Student: I have a 64-residue minibinder and its target, a phospholipase D-like domain-containing protein from Bacteroidota.

Target: MQKNQKLRWLNNGTAPFLSKEIQSHDVFDFMLNELKRADTIVISSFAITEAYIRRLIKNSNRIGFVTLFLDVTIGTRNPRLTAYASMNVNELFLLNNHSKTIYMSGSGKELLAVMSNNATNNHRYESGIVFSDSEIIRQFVKQYETMKAESCNYDNPG

Starting binder: MSEEERFLERMKRMYREMIEAWFKSLRGDEDARREYRRKRREYRRYVRRYVREFGFSDERFFRR

Folding the sequences together gives this model.
């Protein structure tokens, strides 16, 4: 049995992982490559790196609209990064958030990742599942609206 | 401390004030909501000044 796990679809329409080798950006790439183009991306994370935001920018010709949910503490821990995110995504919401999800829709498909990984890069065991089932995905998509309502809306016009 | 670091420290302070006002606004007080919107406007204005002064190398790509 190989020690390295790679993201792949199982027959039940999921792509699960438990690995030191799979980071949030690998899950992001896997999902985007499956869709080829994402009209909508929603990412929730406690923290994010500048490199992760640059990955969004690098793929901007394949992405329509990006919403980011981050924990409110990011603005004090890293004010430059918070400003950078706010200028480079379509919507930034700040709240008390520890969820780690990636939602994508495009090309007539929807995908959702639920995982332990923040939108950061570290080499530890992380786990997650990418779902393609619309019923499961709908449960999360509805909660994003609740999260917006409970957030500090960073990009509102002044 | 560099000029950029001084700007970032002030930006951090303004952010804290905005978040404090936001938490108070969740209680439904109209005065608190007005104060939050005022603090948010000030913070956003300062962020735009920071970007103008120190810039980012990347182009914006998700604005309408």
């Amino acid at each position: 049995m190989q020690k390295n796990q790679k993201l792949r679809w199982l027959n039940n329409g999921t792509a699960p992982f438990l690995s030191k080798e799979i980071q949030s950006h690998d899950v992001f790439d896997f999902m985007l490559n499956e869709l080829k183009r994402a009209d909508t991306i929603v990412i929730s994370s406690f923290a994010i790196t500048e490199a992760y935001i640059r990955r969004l920018i690098k793929n901007s010709n394949r992405i329509g609209f990006v919403t980011l949910f981050l924990d409110v503490t990011i603005g004090t821990r890293n004010p430059r990064l918070t400003a950078y995110a706010s200028m480079n995504v379509n919507e930034l919401f700040l709240l008390n958030n520890h969820s780690k999800t990636i939602y994508m829709s495009g090309s007539g498909k929807e995908l959702l990742a639920v995982m332990s990984n923040n939108a950061t890069n570290n080499h530890r065991y992380e786990s997650g599942i990418v779902f393609s089932d619309s019923e499961i995905i709908r449960q999360f998509v509805k909660q994003y609206e609740t999260m917006k309502a409970e957030s500090c809306n960073y990009d509102n016009p002044g | 401390m560099s000029e950029e670091e001084r700007f970032l420290e002030r930006m951090k302070r303004m952010y804290r004030e905005m978040i404090e006002a936001w938490f108070k606004s969740l209680r439904g007080d109209e005065d608190a909501r007005r104060e939050y919107r005022r603090k948010r406007r000030e913070y956003r204005r300062y962020v735009r000044r920071y970007v103008r002064e120190f810039g980012f190398s990347d182009e914006r790509f998700f604005r309408r």

How does the binder sit?

Tutor: All the structures and binding effects here come from computer prediction, and none from laboratory measurement. The binder's first helix lays L8, M11, K12 and Y15 along the target's T76, P79 and R80, while its M18, I19 and W22 gather around target C152. From the second helix, Y43 hydrogen-bonds to target Y154 and Y50 leans on target R80. A loop follows, with F56 against the target's R80, A83 and Y84, and F61 and F62 near target residues such as I57 and V89. This design is our reference until a candidate beats it.

Student: Is binding preserved, improved or reduced following the binder mutation D58M?

Tutor: Greatly reduced, the prediction says. D58 lies in the loop and makes no lasting contact with the target. Methionine only grazes target N88, while binder M18 loses target C152 and both F61 and F62 give up some packing. The aspartate may help shape the loop, as this short, charged side chain often does.

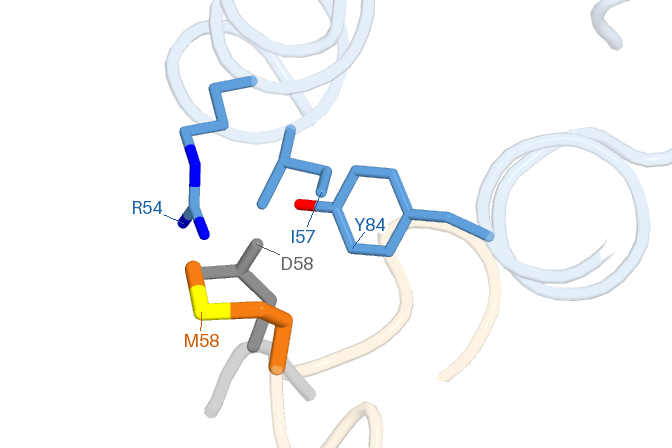
D58M near target R54, I57 and Y84, with the old side chain gray, the new one orange and target residues blue. Throughout, dashed lines are the polar contacts of just the one model drawn; only those that persist from model to model count as bonds in the text.

Student: I'm tempted to drop R63S from the panel. Would that mean missing a better binder?

Tutor: No, it is predicted to bind about the same. Near the end of the chain, R63 just brushes target N90, and serine has no stable contact at all. The long, charged side chain seems to add little, so we keep the reference.

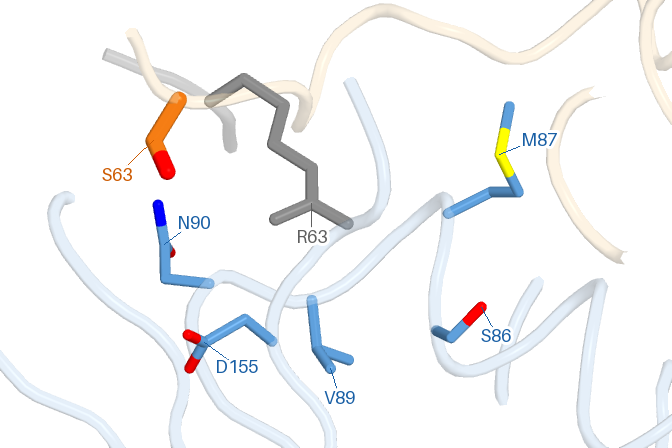
R63S with target M87, V89 and N90.

Student: Does the R16N candidate bind more tightly than the reference?

Tutor: No, computed binding is essentially unchanged. In the first helix, R16 rests against target T76. Asparagine hydrogen-bonds to that threonine instead, but binder Y15 loses its own contact with T76. The gain and loss may cancel, and the mutation isn't retained.

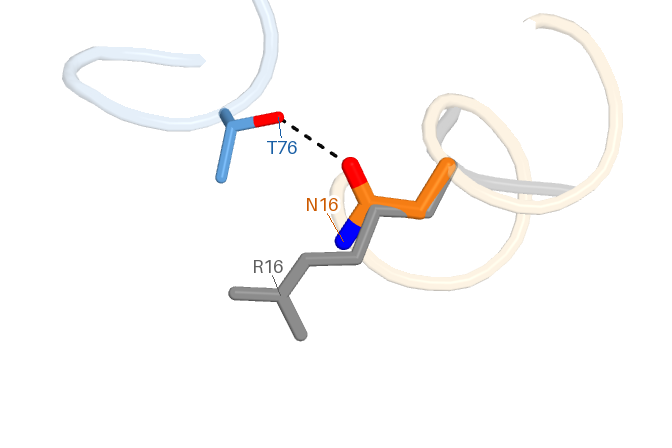
R16N beside target T76.

Student: Is complex formation favored or disfavored by D58L?

Tutor: Strongly disfavored in the prediction. Unlike aspartate, leucine settles against target R80 and Y84, and binder R40 and Y50 gain contacts too. Yet binder M18 again loses target C152, and binder F61 loses target L56. Both hydrophobic replacements fare badly, which suggests that the aspartate's effect on the loop matters more than extra packing.

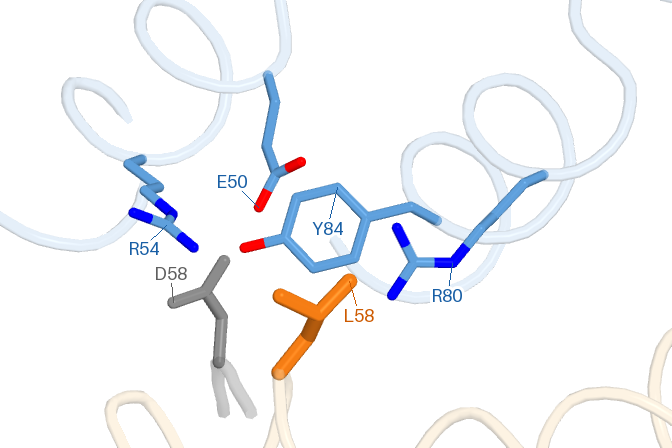
D58L with target R54, R80 and Y84, the old binder laid onto the new pose.

Student: What's the binding verdict on R44M?

Tutor: Favorable: stronger predicted binding. From the second helix, R44 only skims the target's Y154, D155 and N156. Methionine lies against Y154, D155 and P157, and a flexible nonpolar chain plausibly suits the tyrosine and proline rings. Binder V47 also moves from target A83 to P157, while binder W22 and L26 gain target L95 and E150, respectively. That wider adjustment may share the credit. This candidate becomes the reference.

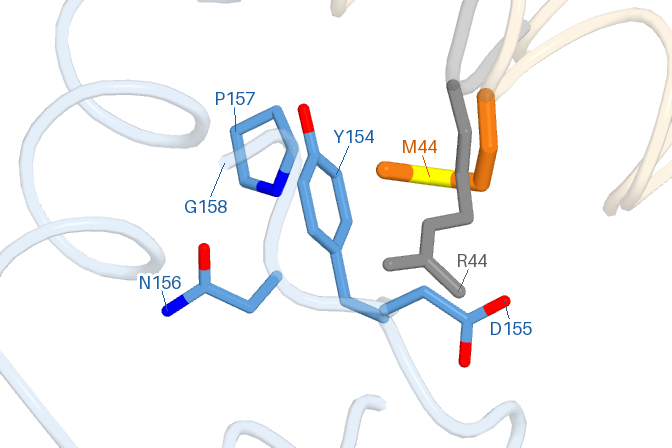
R44M beside target Y154, D155, N156 and P157.

Student: With M44 in place, does F61I preserve, improve or reduce binding?

Tutor: Predicted binding is preserved. In the loop, F61 sits against target I57 and N88, whereas the smaller isoleucine only grazes M87 and N88. The ring's packing appears dispensable, but removing it gains nothing, so F61 stays.

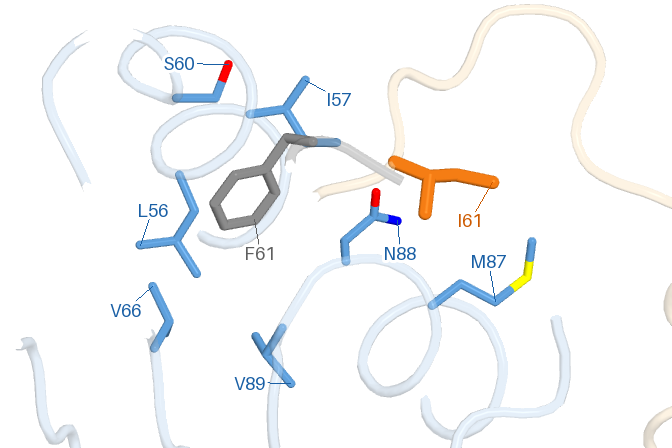
F61I with target I57, M87 and N88.

Student: Would dropping L26K from the panel mean missing a better binder?

Tutor: No, drop it; predicted binding declines sharply. L26, late in the first helix, rests against target E150. Lysine might seem a natural partner for that glutamate, but it hardly reaches it and forms no salt bridge. Binder W22 loses target L95, M44 loses target D155, and V47 slips from target P157 back to A83. Despite some new loop contacts, much of what arrived with M44 is undone, which may explain the decline in this reference.

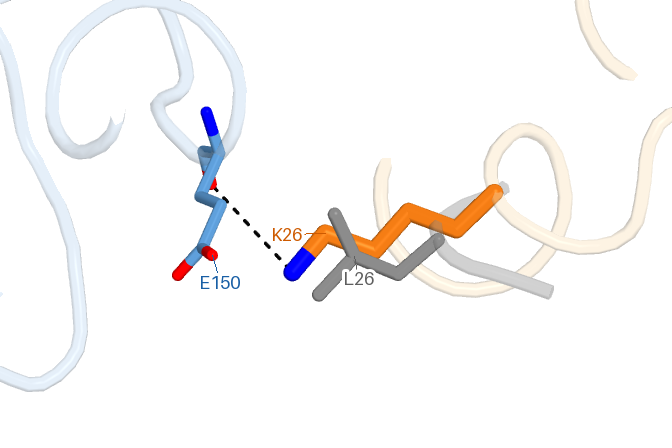
L26K beside target E150.

Student: Does the F56V candidate bind more tightly than the reference?

Tutor: No, modelled binding is weaker. The F56 ring in the loop spans the target's R80, A83, Y84 and M87, and valine keeps only Y84. Contacts shift elsewhere as well, with binder K12 losing target P79. Valine is hydrophobic too, but probably too short to cover this stretch of target helix.

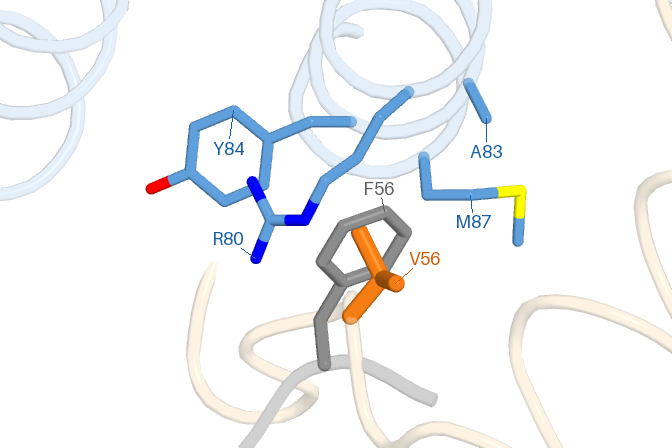
F56V against target R80, A83, Y84 and M87.

Student: Does F62Y favor or disfavor complex formation?

Tutor: Neither, according to the prediction. In the reference, loop residue F62 lies against target V66 and V89. With a hydroxyl added, the ring makes only glancing contact with M87, N88 and V89. That hydrophobic packing seems to count for little, and the reference stands.

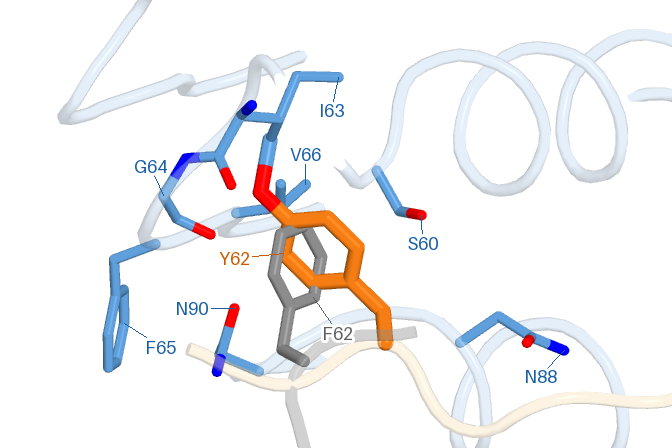
F62Y with target S60, I63, V66 and N88.

Student: What's the verdict on Y50E?

Tutor: Unfavorable: weaker predicted binding. Y50, in the second helix, both hydrogen-bonds to target R80 and lies against it. Glutamate replaces this with a salt bridge, and binder W22 gains target E150, but these don't compensate. An aromatic ring offers arginine a broad surface, which may be worth more here than a charge pair competing with water.

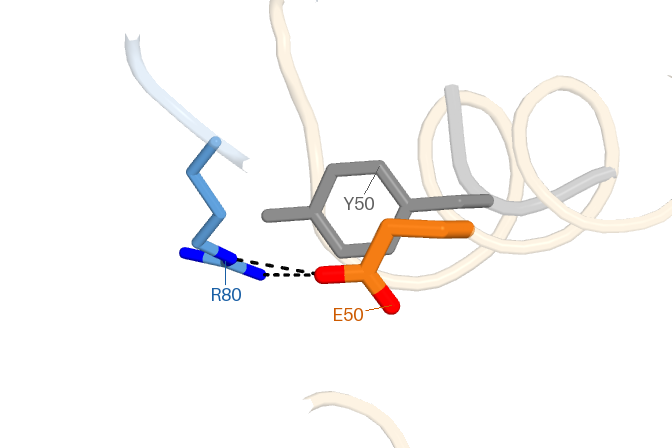
Y50E beside target R80.

Student: Is binding preserved, improved or reduced following R40H?

Tutor: Improved, in the prediction. R40, a helical turn from M44, only brushes target N153 and D155. Histidine hydrogen-bonds to the backbone of target Y154 and nestles against D155 and P157. Its compact polar ring seems to fit this target loop better than the long arginine. Binder Y36 also gains target P157 and F23 gains target V72. Meanwhile, binder W22 trades target V72 and L95 for E150, which binder L26 largely releases. The reference now carries H40 and M44.

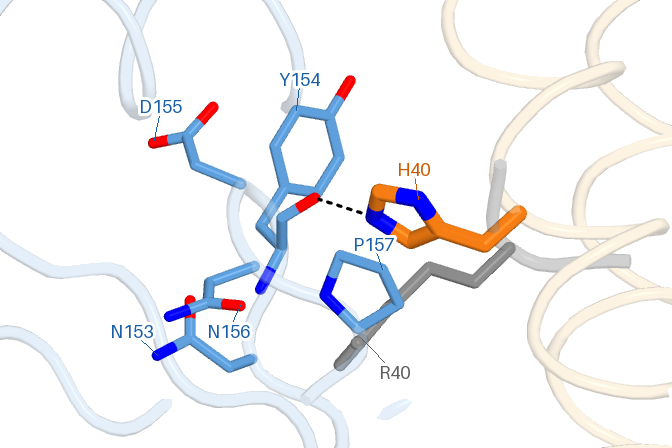
R40H beside target N153, Y154, D155 and P157.

Student: I'm tempted to drop E59G. Would I miss a better binder?

Tutor: No, its predicted binding is about the same. In the loop, E59 forms a salt bridge with target R54 but also sits near the like-charged target E50. Glycine gives up both and just skims target Y84 and N88. Losing an attraction together with a repulsion may even out, so E59 remains.

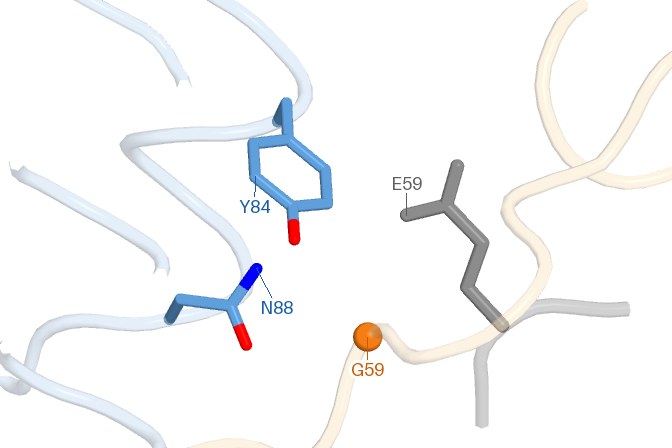
E59G with target Y84 and N88, the old binder laid onto the new pose.

Student: Does the F61L candidate bind more tightly than the reference?

Tutor: No, the prediction is essentially unchanged. Phenylalanine rests against target I57, and leucine finds target M87 instead. As with isoleucine, this loop position appears to accept a smaller hydrophobic side chain without benefiting from it. We keep F61.

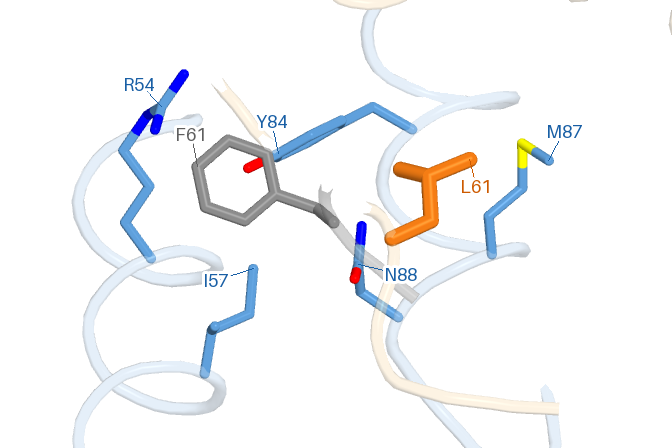
F61L with target I57, M87 and N88.

Student: Now that H40 is present, is complex formation favored or disfavored by F62Y?

Tutor: Neither; computed formation is unaffected. In this reference, F62 only grazes target M87 and N88, and tyrosine has no persistent contact. There seems to be little to lose, and the hydroxyl finds no target partner.

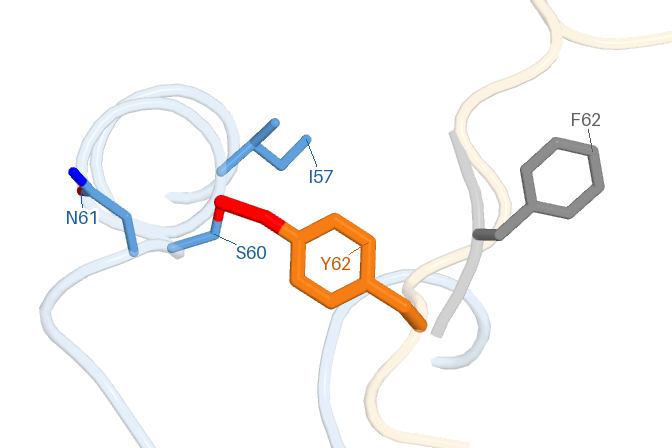
F62Y with target I57, S60 and N61, the old binder laid onto the new pose.

Student: What's the binding verdict on M44R, which restores the original residue?

Tutor: Indifferent: no real predicted change. With H40 present, M44 lies against target Y154 alone. Arginine keeps that packing and adds a salt bridge to target D155. Methionine's earlier advantage therefore depends on its surroundings, perhaps because H40 now covers target D155 and P157. With nothing gained, M44 stays.

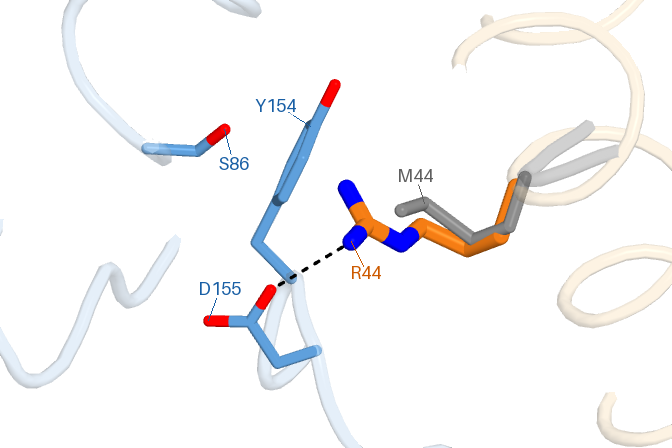
M44R with target S86, Y154 and D155.

Student: Does F62N preserve, improve or reduce binding?

Tutor: It preserves it, as modelled. The small, polar asparagine gives up the ring's faint contact with target M87 and N88 and makes no stable replacement. Together with the tyrosine candidates, this suggests that position 62 contributes little. The reference is unchanged.

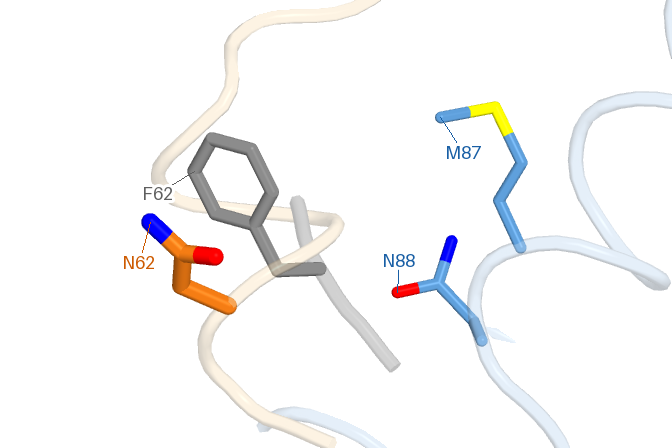
F62N with target M87 and N88.

Student: And L26K on the present reference: would dropping it mean missing a better binder?

Tutor: No, here it is predicted to bind about the same. L26 now only skims target A149 and E150, and lysine likewise just brushes E150. Binder W22 loses its packing and hydrogen bond with E150, and the contacts don't explain why that costs so little. The earlier penalty may have arisen because leucine was then more closely engaged. L26 stays.

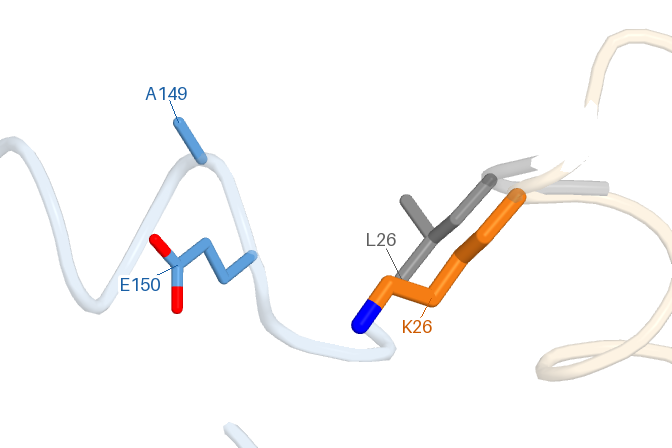
L26K with target A149 and E150.

Student: Which design comes out best overall?

Tutor: The one carrying R44M and R40H. It is predicted to bind far better than the start, and its modelled interface is a confident one.

Final binder: MSEEERFLERMKRMYREMIEAWFKSLRGDEDARREYRRKHREYMRYVRRYVREFGFSDERFFRR

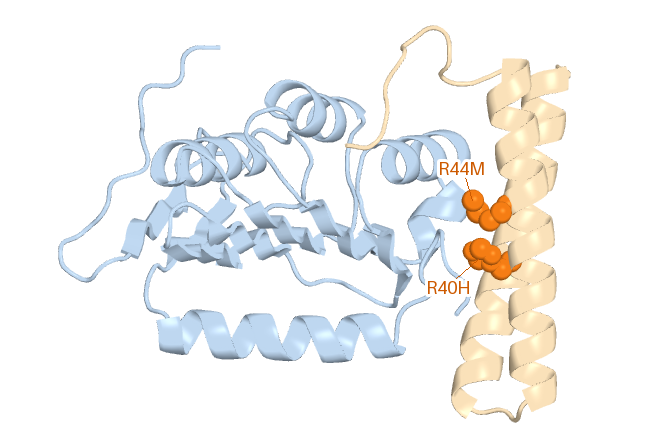
The whole final complex, with the target pale blue, the binder pale orange and side chains that differ from the start as orange spheres.

Student: So what does this target want from a binder?

Tutor: The predictions favor close packing along the target's T76 to M87 stretch and around its C152 to P157 loop. On the first, they favor large aromatic side chains at binder positions 50 and 56, around target R80. On the second, they favor histidine at binder position 40, bonding to the backbone of target Y154. Methionine at 44 helps before that histidine arrives, and arginine does about as well afterward.

The binder's first helix links these regions through L8, M11, Y15, M18, I19 and W22, with Y15 hydrogen-bonded to the backbone of target V72, while binder Y43 holds target Y154. These mostly hydrophobic residues carry much of the modelled interface, though no candidate tests them. Binder positions 16, 59, 61, 62 and 63 tolerate the replacements tried.

The predictions argue against shrinking F56, trading the Y50 ring for a salt bridge, or making D58 hydrophobic, even though it has no steady target contact at the start. Lysine at 26 is costly or neutral depending on the reference, so they favor leaving leucine there.